Mutational trials of a minibinder against a Bacteroidota phosphoribosyltransferase domain-containing protein

Target sequence, possibly a single domain of the protein: MLRELIHLFYPRLCIACNGNLLHNETFLCTGCLFHLPQTHFHTLPENPIAKTFWGRLPVQHAMAFLFFKKGNSVQHILHEIKYKNNTDLAQFIGRYYGSILKQNMLHWDAVAAIPLHKSKLKKRGYNQSGLIAKGLAEALGVEDISNSLLRLKATETQTRKHRFERWENVEEVFMLDEPALFEGKHVLLVDDVITTGATLEACGKAILAAPGTTLSVACIAYANT

Starting binder, 63 residues: SPNLNFTEEEQEDILRRIQEVAKGDGEDAEVARMMLEVWEKHKDTPKKSYVYYYMNQHLLMLE

A model of the two together, with the target as the first chain:
């Protein structure tokens, strides 16, 4: 009764289809959840993301939850997370994906998100990948060690590449704030979207500097190039 | 695998060079200062070798 009166004034709408949510639905209606364009890459050892890291980054699993296409439901979800500050949606998506991974008997010792630089975090107030990682860690029943991973450069810098075509520099600088939390663990490194994999590679290399670590990577959206 | 086995002489050299970078201006100096904050946290533990690894990688980028 009271809950029904509240919905007359504050309707709960599906992010994907804009239809009214049932009381047992959050963010996405059951139909839109069922029709999410899942990659199922966690079942495919030789998927396009895994192939991206061949020869670049030694990963046990490389995967994504959803196919990104311009105009699809995934674009609406990512837009809501990024520009509408919907932190609960980010965590929900992480939990939903983590439940799928757990049901497929995939195991990790910890989850860590690609960090934002301190200045960007201060300006934005939250890390989208951090909230996704929190949801994944909850569903998998493992520790979230995202706070022990640092991004030391605020800006993308590719200027050194323009002058001499120097190949050896990596513009991203990542570091472990607490290496002991990583040592000997299988870590799931999380980002929101993957295109080239360059950020995941740079961050993953910093994690793998800890002895005995192994690495898997996951993102919410795969954007085919 | 990365080499984490620096001699005490190598560690002192890496630290000295990072401290010199940290005195400067710009983003590379700011990175060095952040690395020194992490170094201060771990300098009295066996895990300090990770900090010297990251410092050395930063120095190699700067040439």
């Amino acid at each position: 009764m009271l809950r029904e009166l509240i919905h007359l004034f504050y309707p709960r709408l599906c992010i994907a289809c804009n239809g009214n949510l049932l009381h047992n639905e959050t963010f996405l209606c059951t139909g839109c959840l069922f029709h999410l364009p899942q990659t199922h890459f966690h079942t495919l050892p030789e998927n396009p993301i895994a192939k991206t890291f061949w020869g670049r980054l030694p990963v046990q699993h490389a995967m994504a939850f959803l196919f990104f296409k311009k105009g699809n439901s995934v674009q609406h979800i990512l837009h809501e997370i990024k520009y509408k500050n919907n932190t609960d949606l980010a965590q929900f998506i992480g939990r939903y994906y983590g439940s799928i991974l757990k049901q497929n008997m995939l195991h990790w010792d910890a989850v860590a998100a690609i960090p934002l630089h301190k200045s960007k975090l201060k300006k934005r107030g939250y890390n989208q990948s951090g909230l996704i990682a929190k949801g994944l860690a909850e569903a998998l029943g493992v520790e979230d060690i995202s706070n022990s991973l640092l991004r030391l450069k605020a800006t993308e810098t590719q200027t050194r590449k323009h002058r001499f075509e120097r190949w050896e520099n990596v513009e991203e600088v990542f570091m472990l704030d607490e290496p002991a939390l990583f040592e000997g663990k299988h870590v799931l490194l999380v980002d929101d979207v993957i295109t080239t994999g360059a950020t995941l590679e740079a961050c993953g290399k910093a994690i793998l500097a800890a002895p005995g670590t192994t690495l898997s990577v996951a993102c919410i959206a795969y954007a085919n190039t | 695998s990365p080499n984490l086995n620096f001699t005490e002489e190598e560690q002192e050299d890496i630290l000295r060079r990072i401290q010199e970078v940290a005195k400067g201006d710009g983003e590379d100096a700011e990175v060095a200062r952040m690395m020194l904050e992490v170094w201060e946290k771990h300098k009295d533990t066996p895990k300090k070798s990770y900090v010297y690894y990251y410092m050395n990688q930063h120095l190699l980028m700067l040439e």

The site combines hydrophobic side chains on the target's strands (L152, M175) with small residues on its helices (P179, A206, A209) and charged ones in its loops (K153, D177, E178, E183). The binder covers it mainly with helices 2 and 3. All structures and outcomes here are computational predictions, untested by experiment. Mutations are always in the binder, and each trial is compared with the baseline, the best design up to that point.

Trial 1, E27R+K47I+E63R, ranks far worse than the starting design. Binder E27 had touched target K153, A154 and T155, and binder K47 had formed a salt bridge with target E183, while E63 had no regular partner. The variant cannot be placed reliably, and this trial alone cannot assign the blame.

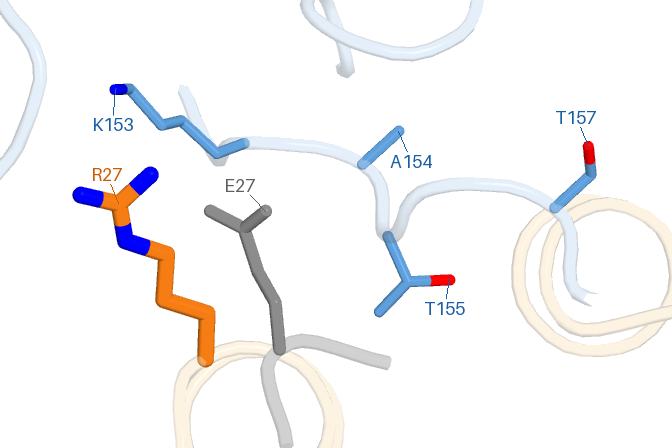
E27R beside target K153, A154, T155 and T157, with the old side chain gray, the new one orange and target residues blue. Dashes in these pictures mark polar contacts in a single prediction; the text goes by what most predictions agree on, which may be fewer bonds.

In trial 2, H42Q is predicted to impair binding. The histidine, in helix 2, hydrogen-bonds to the backbone of target D177 and rests against P179. Glutamine leaves the binding mode uncertain; it can also form hydrogen bonds, so the ring's shape may matter.

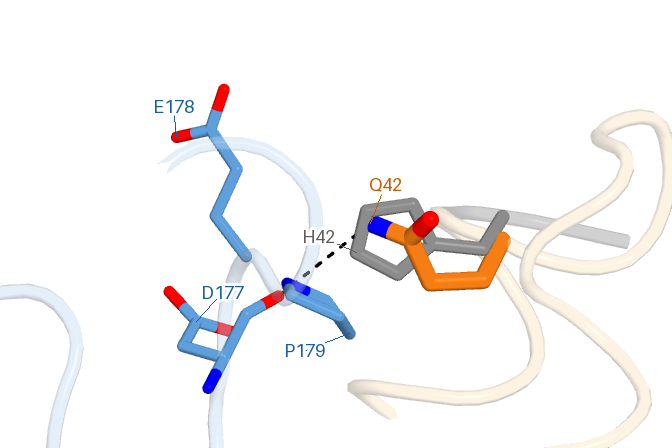
H42Q with target D177, E178 and P179.

Trial 3 tests E27R alone, which underperforms severely in silico. The helix 2 glutamate lies against target K153 and hydrogen-bonds to T155 and the backbone of A154. Arginine probably brings unwelcome positive charge next to that lysine. It is enough to erase a well-defined complex, and so could account for trial 1.

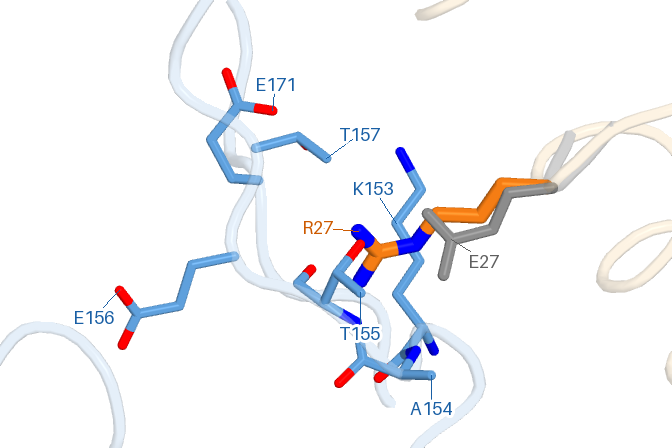
E27R overlaid on the baseline pose, with target K153, A154, T155, E156, T157 and E171.

V31M, in trial 4, ranks worse. The valine sits in helix 2 against target L152 and K153, whereas the methionine variant has no dependable placement. A longer side chain may not fit where the helix approaches the target.

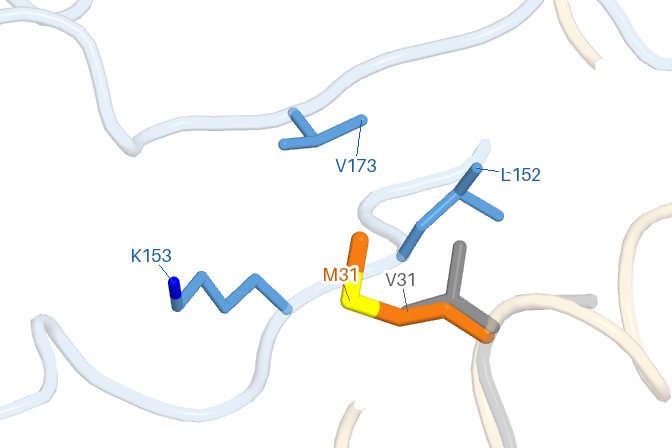
V31M with target L152, K153 and V173.

Trial 5, L4I, leaves the ranking about the same and is not kept. Leucine in the binder's N-terminal loop touches target P211, and isoleucine makes no lasting contact, which suggests that this interaction contributes little.

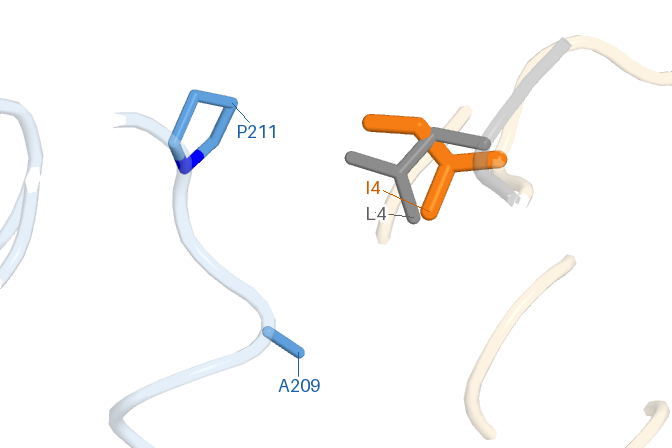
L4I with target A209 and P211.

In trial 6, K47S is predicted to improve binding and enters the baseline. The helix 3 lysine had lain along target A180 and E183, pairing with the latter's charge; serine instead rests on target P179. Binder E27 also loses its hydrogen bond to target T155. A small side chain may seat the helix better, and the exposed salt bridge was apparently dispensable.

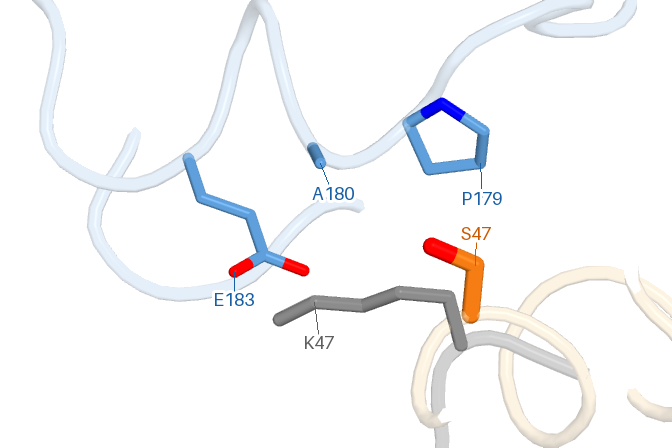
K47S with target P179, A180 and E183.

Trial 7, M35F+K41P+V51I, is predicted to destabilize the complex greatly. In the baseline, binder M35 and V51 meet target L152 and M175 respectively, and binder K41 forms salt bridges with target D177 and E178. No clear arrangement emerges for the variant. Proline removes the charge and could distort helix 2, but the two enlarged hydrophobic residues may also contribute.

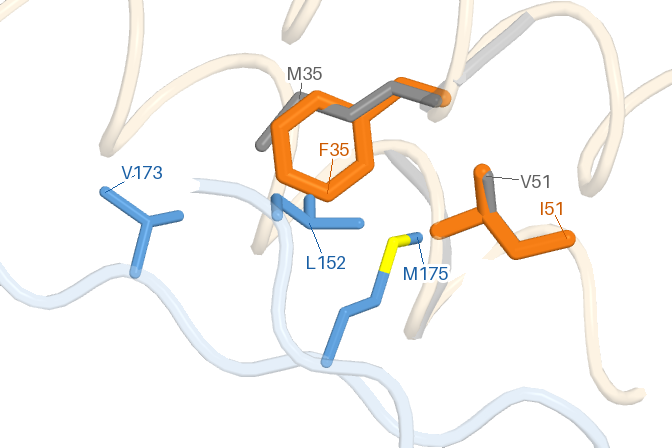
M35F+V51I overlaid on the baseline pose, with target L152, V173 and M175.

With K41F, trial 8 ranks far worse. Phenylalanine cannot replace the lysine's salt bridges to target D177 and E178, and the binder's position becomes uncertain. This acidic loop appears to need a positive partner.

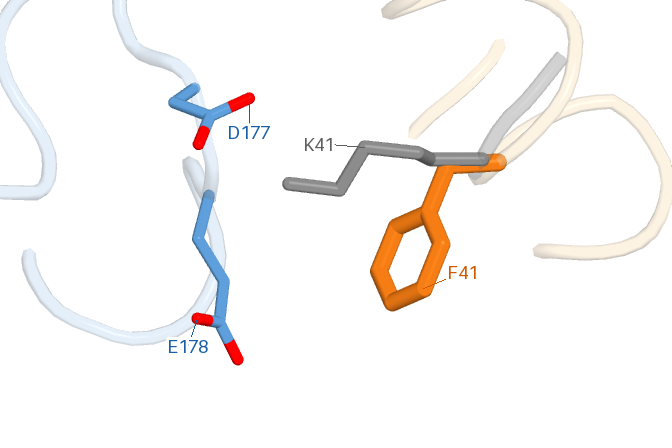
K41F with target D177 and E178.

Trial 9 introduces E27M+H42Y+V51Y and underperforms by a wide margin in silico. The original residues engage target K153 and A154, the stretch from D177 to P179, and M175, respectively; their replacements cannot be located with confidence. Lost charge and crowding by two tyrosines are both plausible causes, and neither is isolated.

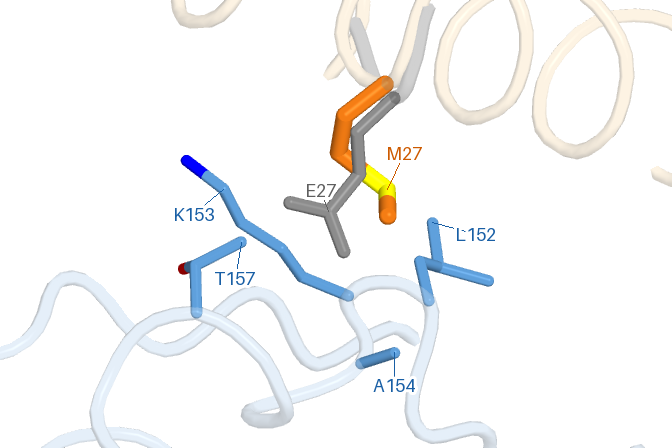
E27M with target L152, K153, A154 and T157.

Y50W, in trial 10, is predicted to impair binding sharply. This helix 3 tyrosine nestles among target M175, L176, P179, A209 and A210 and hydrogen-bonds to the backbone of A206. Tryptophan yields no trustworthy complex, perhaps because it is bulkier and lacks the hydroxyl.

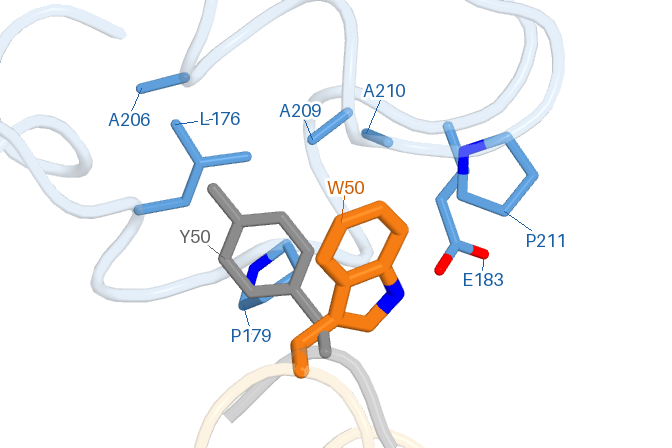
Y50W with target L176, P179, E183, A206, A209, A210 and P211.

Trial 11, V31W, ranks far worse. The valine's fit against target L152 and K153 again gives way to an unresolved interface. Since methionine is harmful here and the larger tryptophan more so, limited room is the likely explanation.

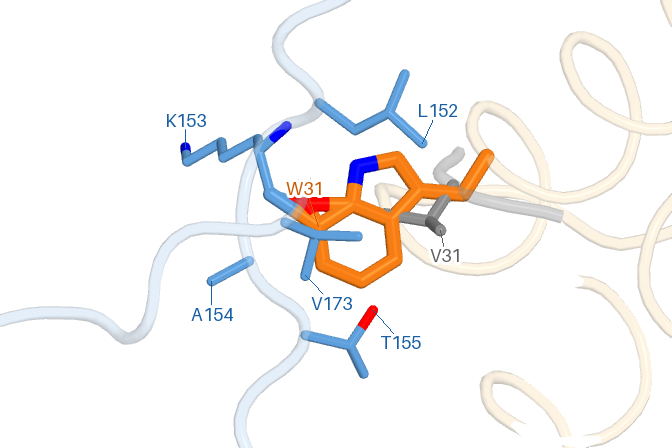
V31W with target L152, K153, A154, T155 and V173.

In trial 12, V38F+Y50M+Y54L is predicted to destabilize the complex severely. All three original residues touch target M175, and both tyrosines hydrogen-bond to the backbone of target A206. The variant reshapes this cluster, drops both hydroxyls and has no settled orientation, but the individual effects cannot be separated.

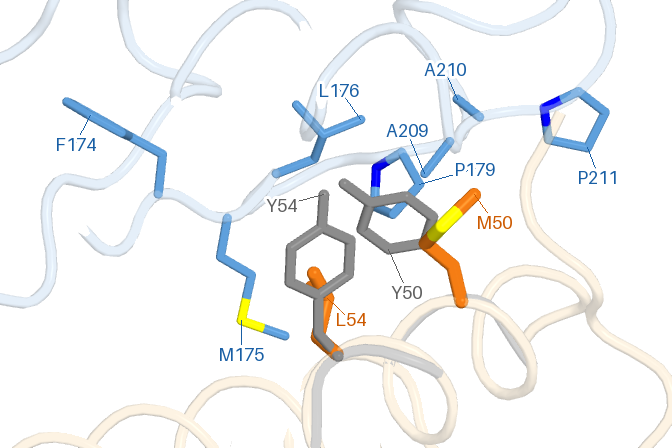
Y50M+Y54L overlaid on the baseline pose, with target F174, M175, L176, P179, A209, A210 and P211.

Trial 13 tests M34W, which greatly underperforms in silico. The helix 2 methionine lies against target K118 and L152. A rigid indole presumably cannot adapt to that surface as a flexible chain does, and the modelled interface becomes unreliable.

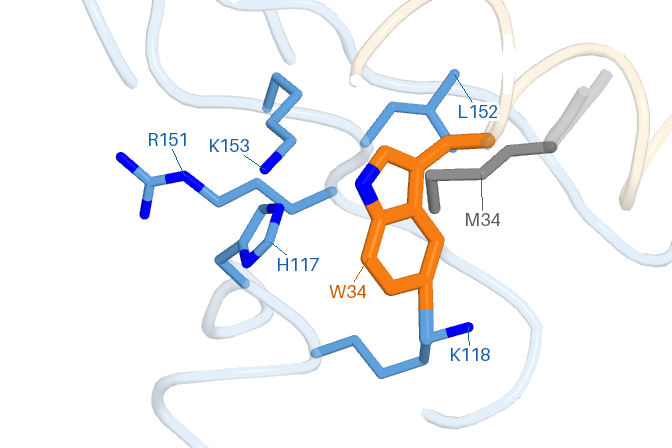
M34W with target H117, K118, R151, L152 and K153.

S47D, in trial 14, ranks worse. Where serine touched target P179, aspartate puts a negative charge near target E183, making repulsion a likely cause. Neighbors shift too: binder H42 loses its packing against target E178 and P179, and binder Y50 trades packing against target L176 for contacts with E183 and P211, including a hydrogen bond to E183.

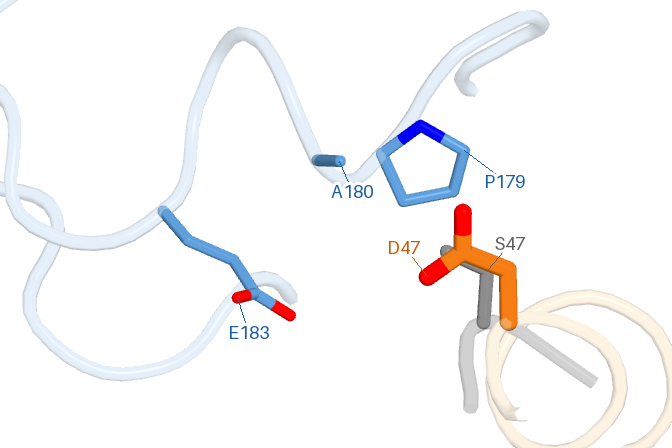
S47D with target P179, A180 and E183.

Trial 15, S1Q, outperforms the baseline in silico and is carried forward with K47S. Neither residue at the binder's N-terminus touches the target consistently, so the contacts do not explain the gain.

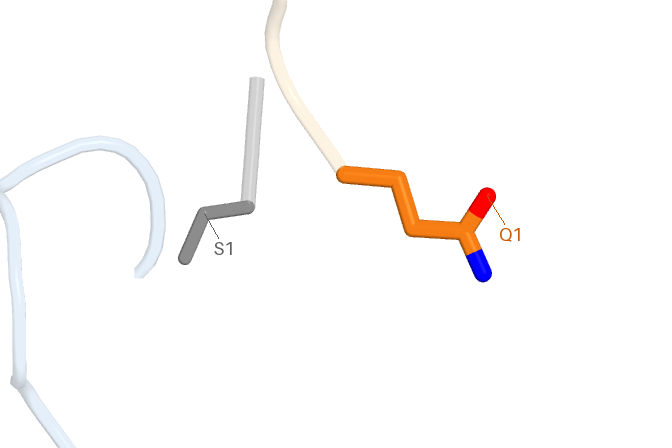
S1Q, with no target residue near enough to be drawn.

In trial 16, P46S+Y54M+E63Q is predicted to improve binding greatly and becomes the baseline. Methionine at helix 3 position 54 keeps the tyrosine's packing against target M175 and A206, but gives up contact with A209 and hydrogen bonds to the backbone of K205 and A206. Target M175 now meets binder M35 and no longer touches binder Y50. Better hydrophobic packing may be the reason, although the loop mutations at 46 and 63, which have no persistent target contact before or after, could share the credit.

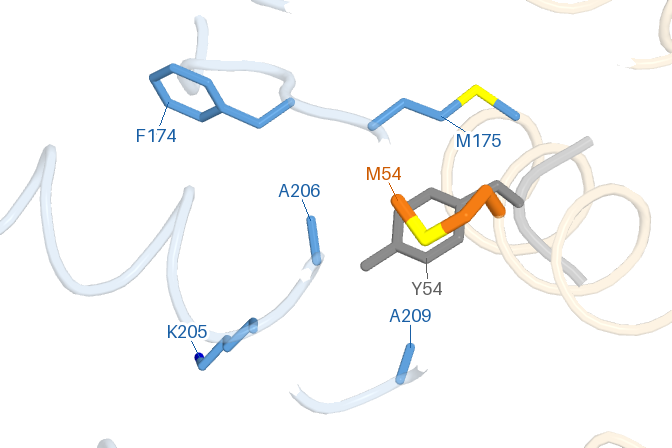
Y54M with target F174, M175, K205, A206 and A209.

Trial 17, Y50I, ranks far worse. The tyrosine now hydrogen-bonds to the backbone of both target L176 and A206 while contacting L176, P179, A209 and A210; with isoleucine, no convincing complex is modelled. That both a smaller and a larger hydrophobic residue fail suggests a need for tyrosine's particular reach and hydroxyl.

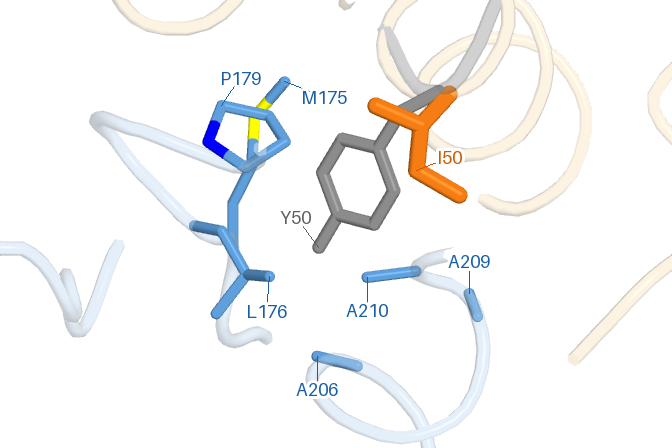
Y50I overlaid on the baseline pose, with target M175, L176, P179, A206, A209 and A210.

The best design is that of trial 16, which carries S1Q+P46S+K47S+Y54M+E63Q. It ranks far better than the starting design, and its interface is predicted with confidence.

Final binder: QPNLNFTEEEQEDILRRIQEVAKGDGEDAEVARMMLEVWEKHKDTSSKSYVYYMMNQHLLMLQ

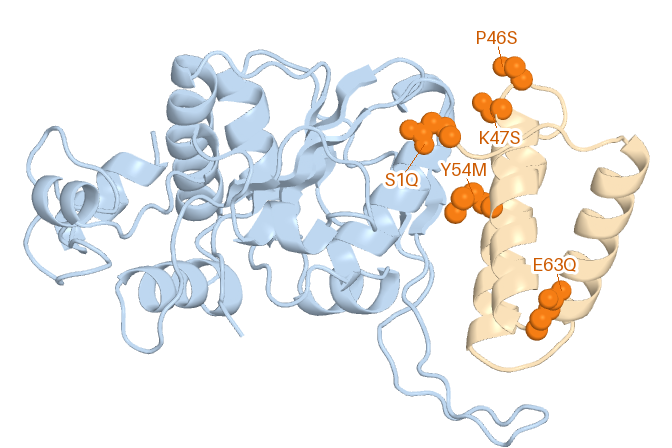
The final complex, with the target pale blue, the binder pale orange and side chains that differ from the start as orange spheres.

Against this target, the predictions favor a hydrophobic center of modestly sized side chains: binder V31, M34, M35, V38, V51 and M54, which together cover target L152 and M175. Among these, only 31 and 34 are tested singly, and both prefer the original residue to a larger one. Position 50 favors tyrosine, which both packs and bonds to the target backbone, whereas position 54 can do without it.

Around that center, the predictions favor glutamate at binder position 27 beside target K153, lysine at 41 facing target D177 and E178, and histidine at 42 and a small, neutral serine at 47 against target P179. They disfavor added bulk at 31 and 34, replacement of Y50, loss of the positive charge at 41, and like charges across the interface, as with arginine at 27 or aspartate at 47.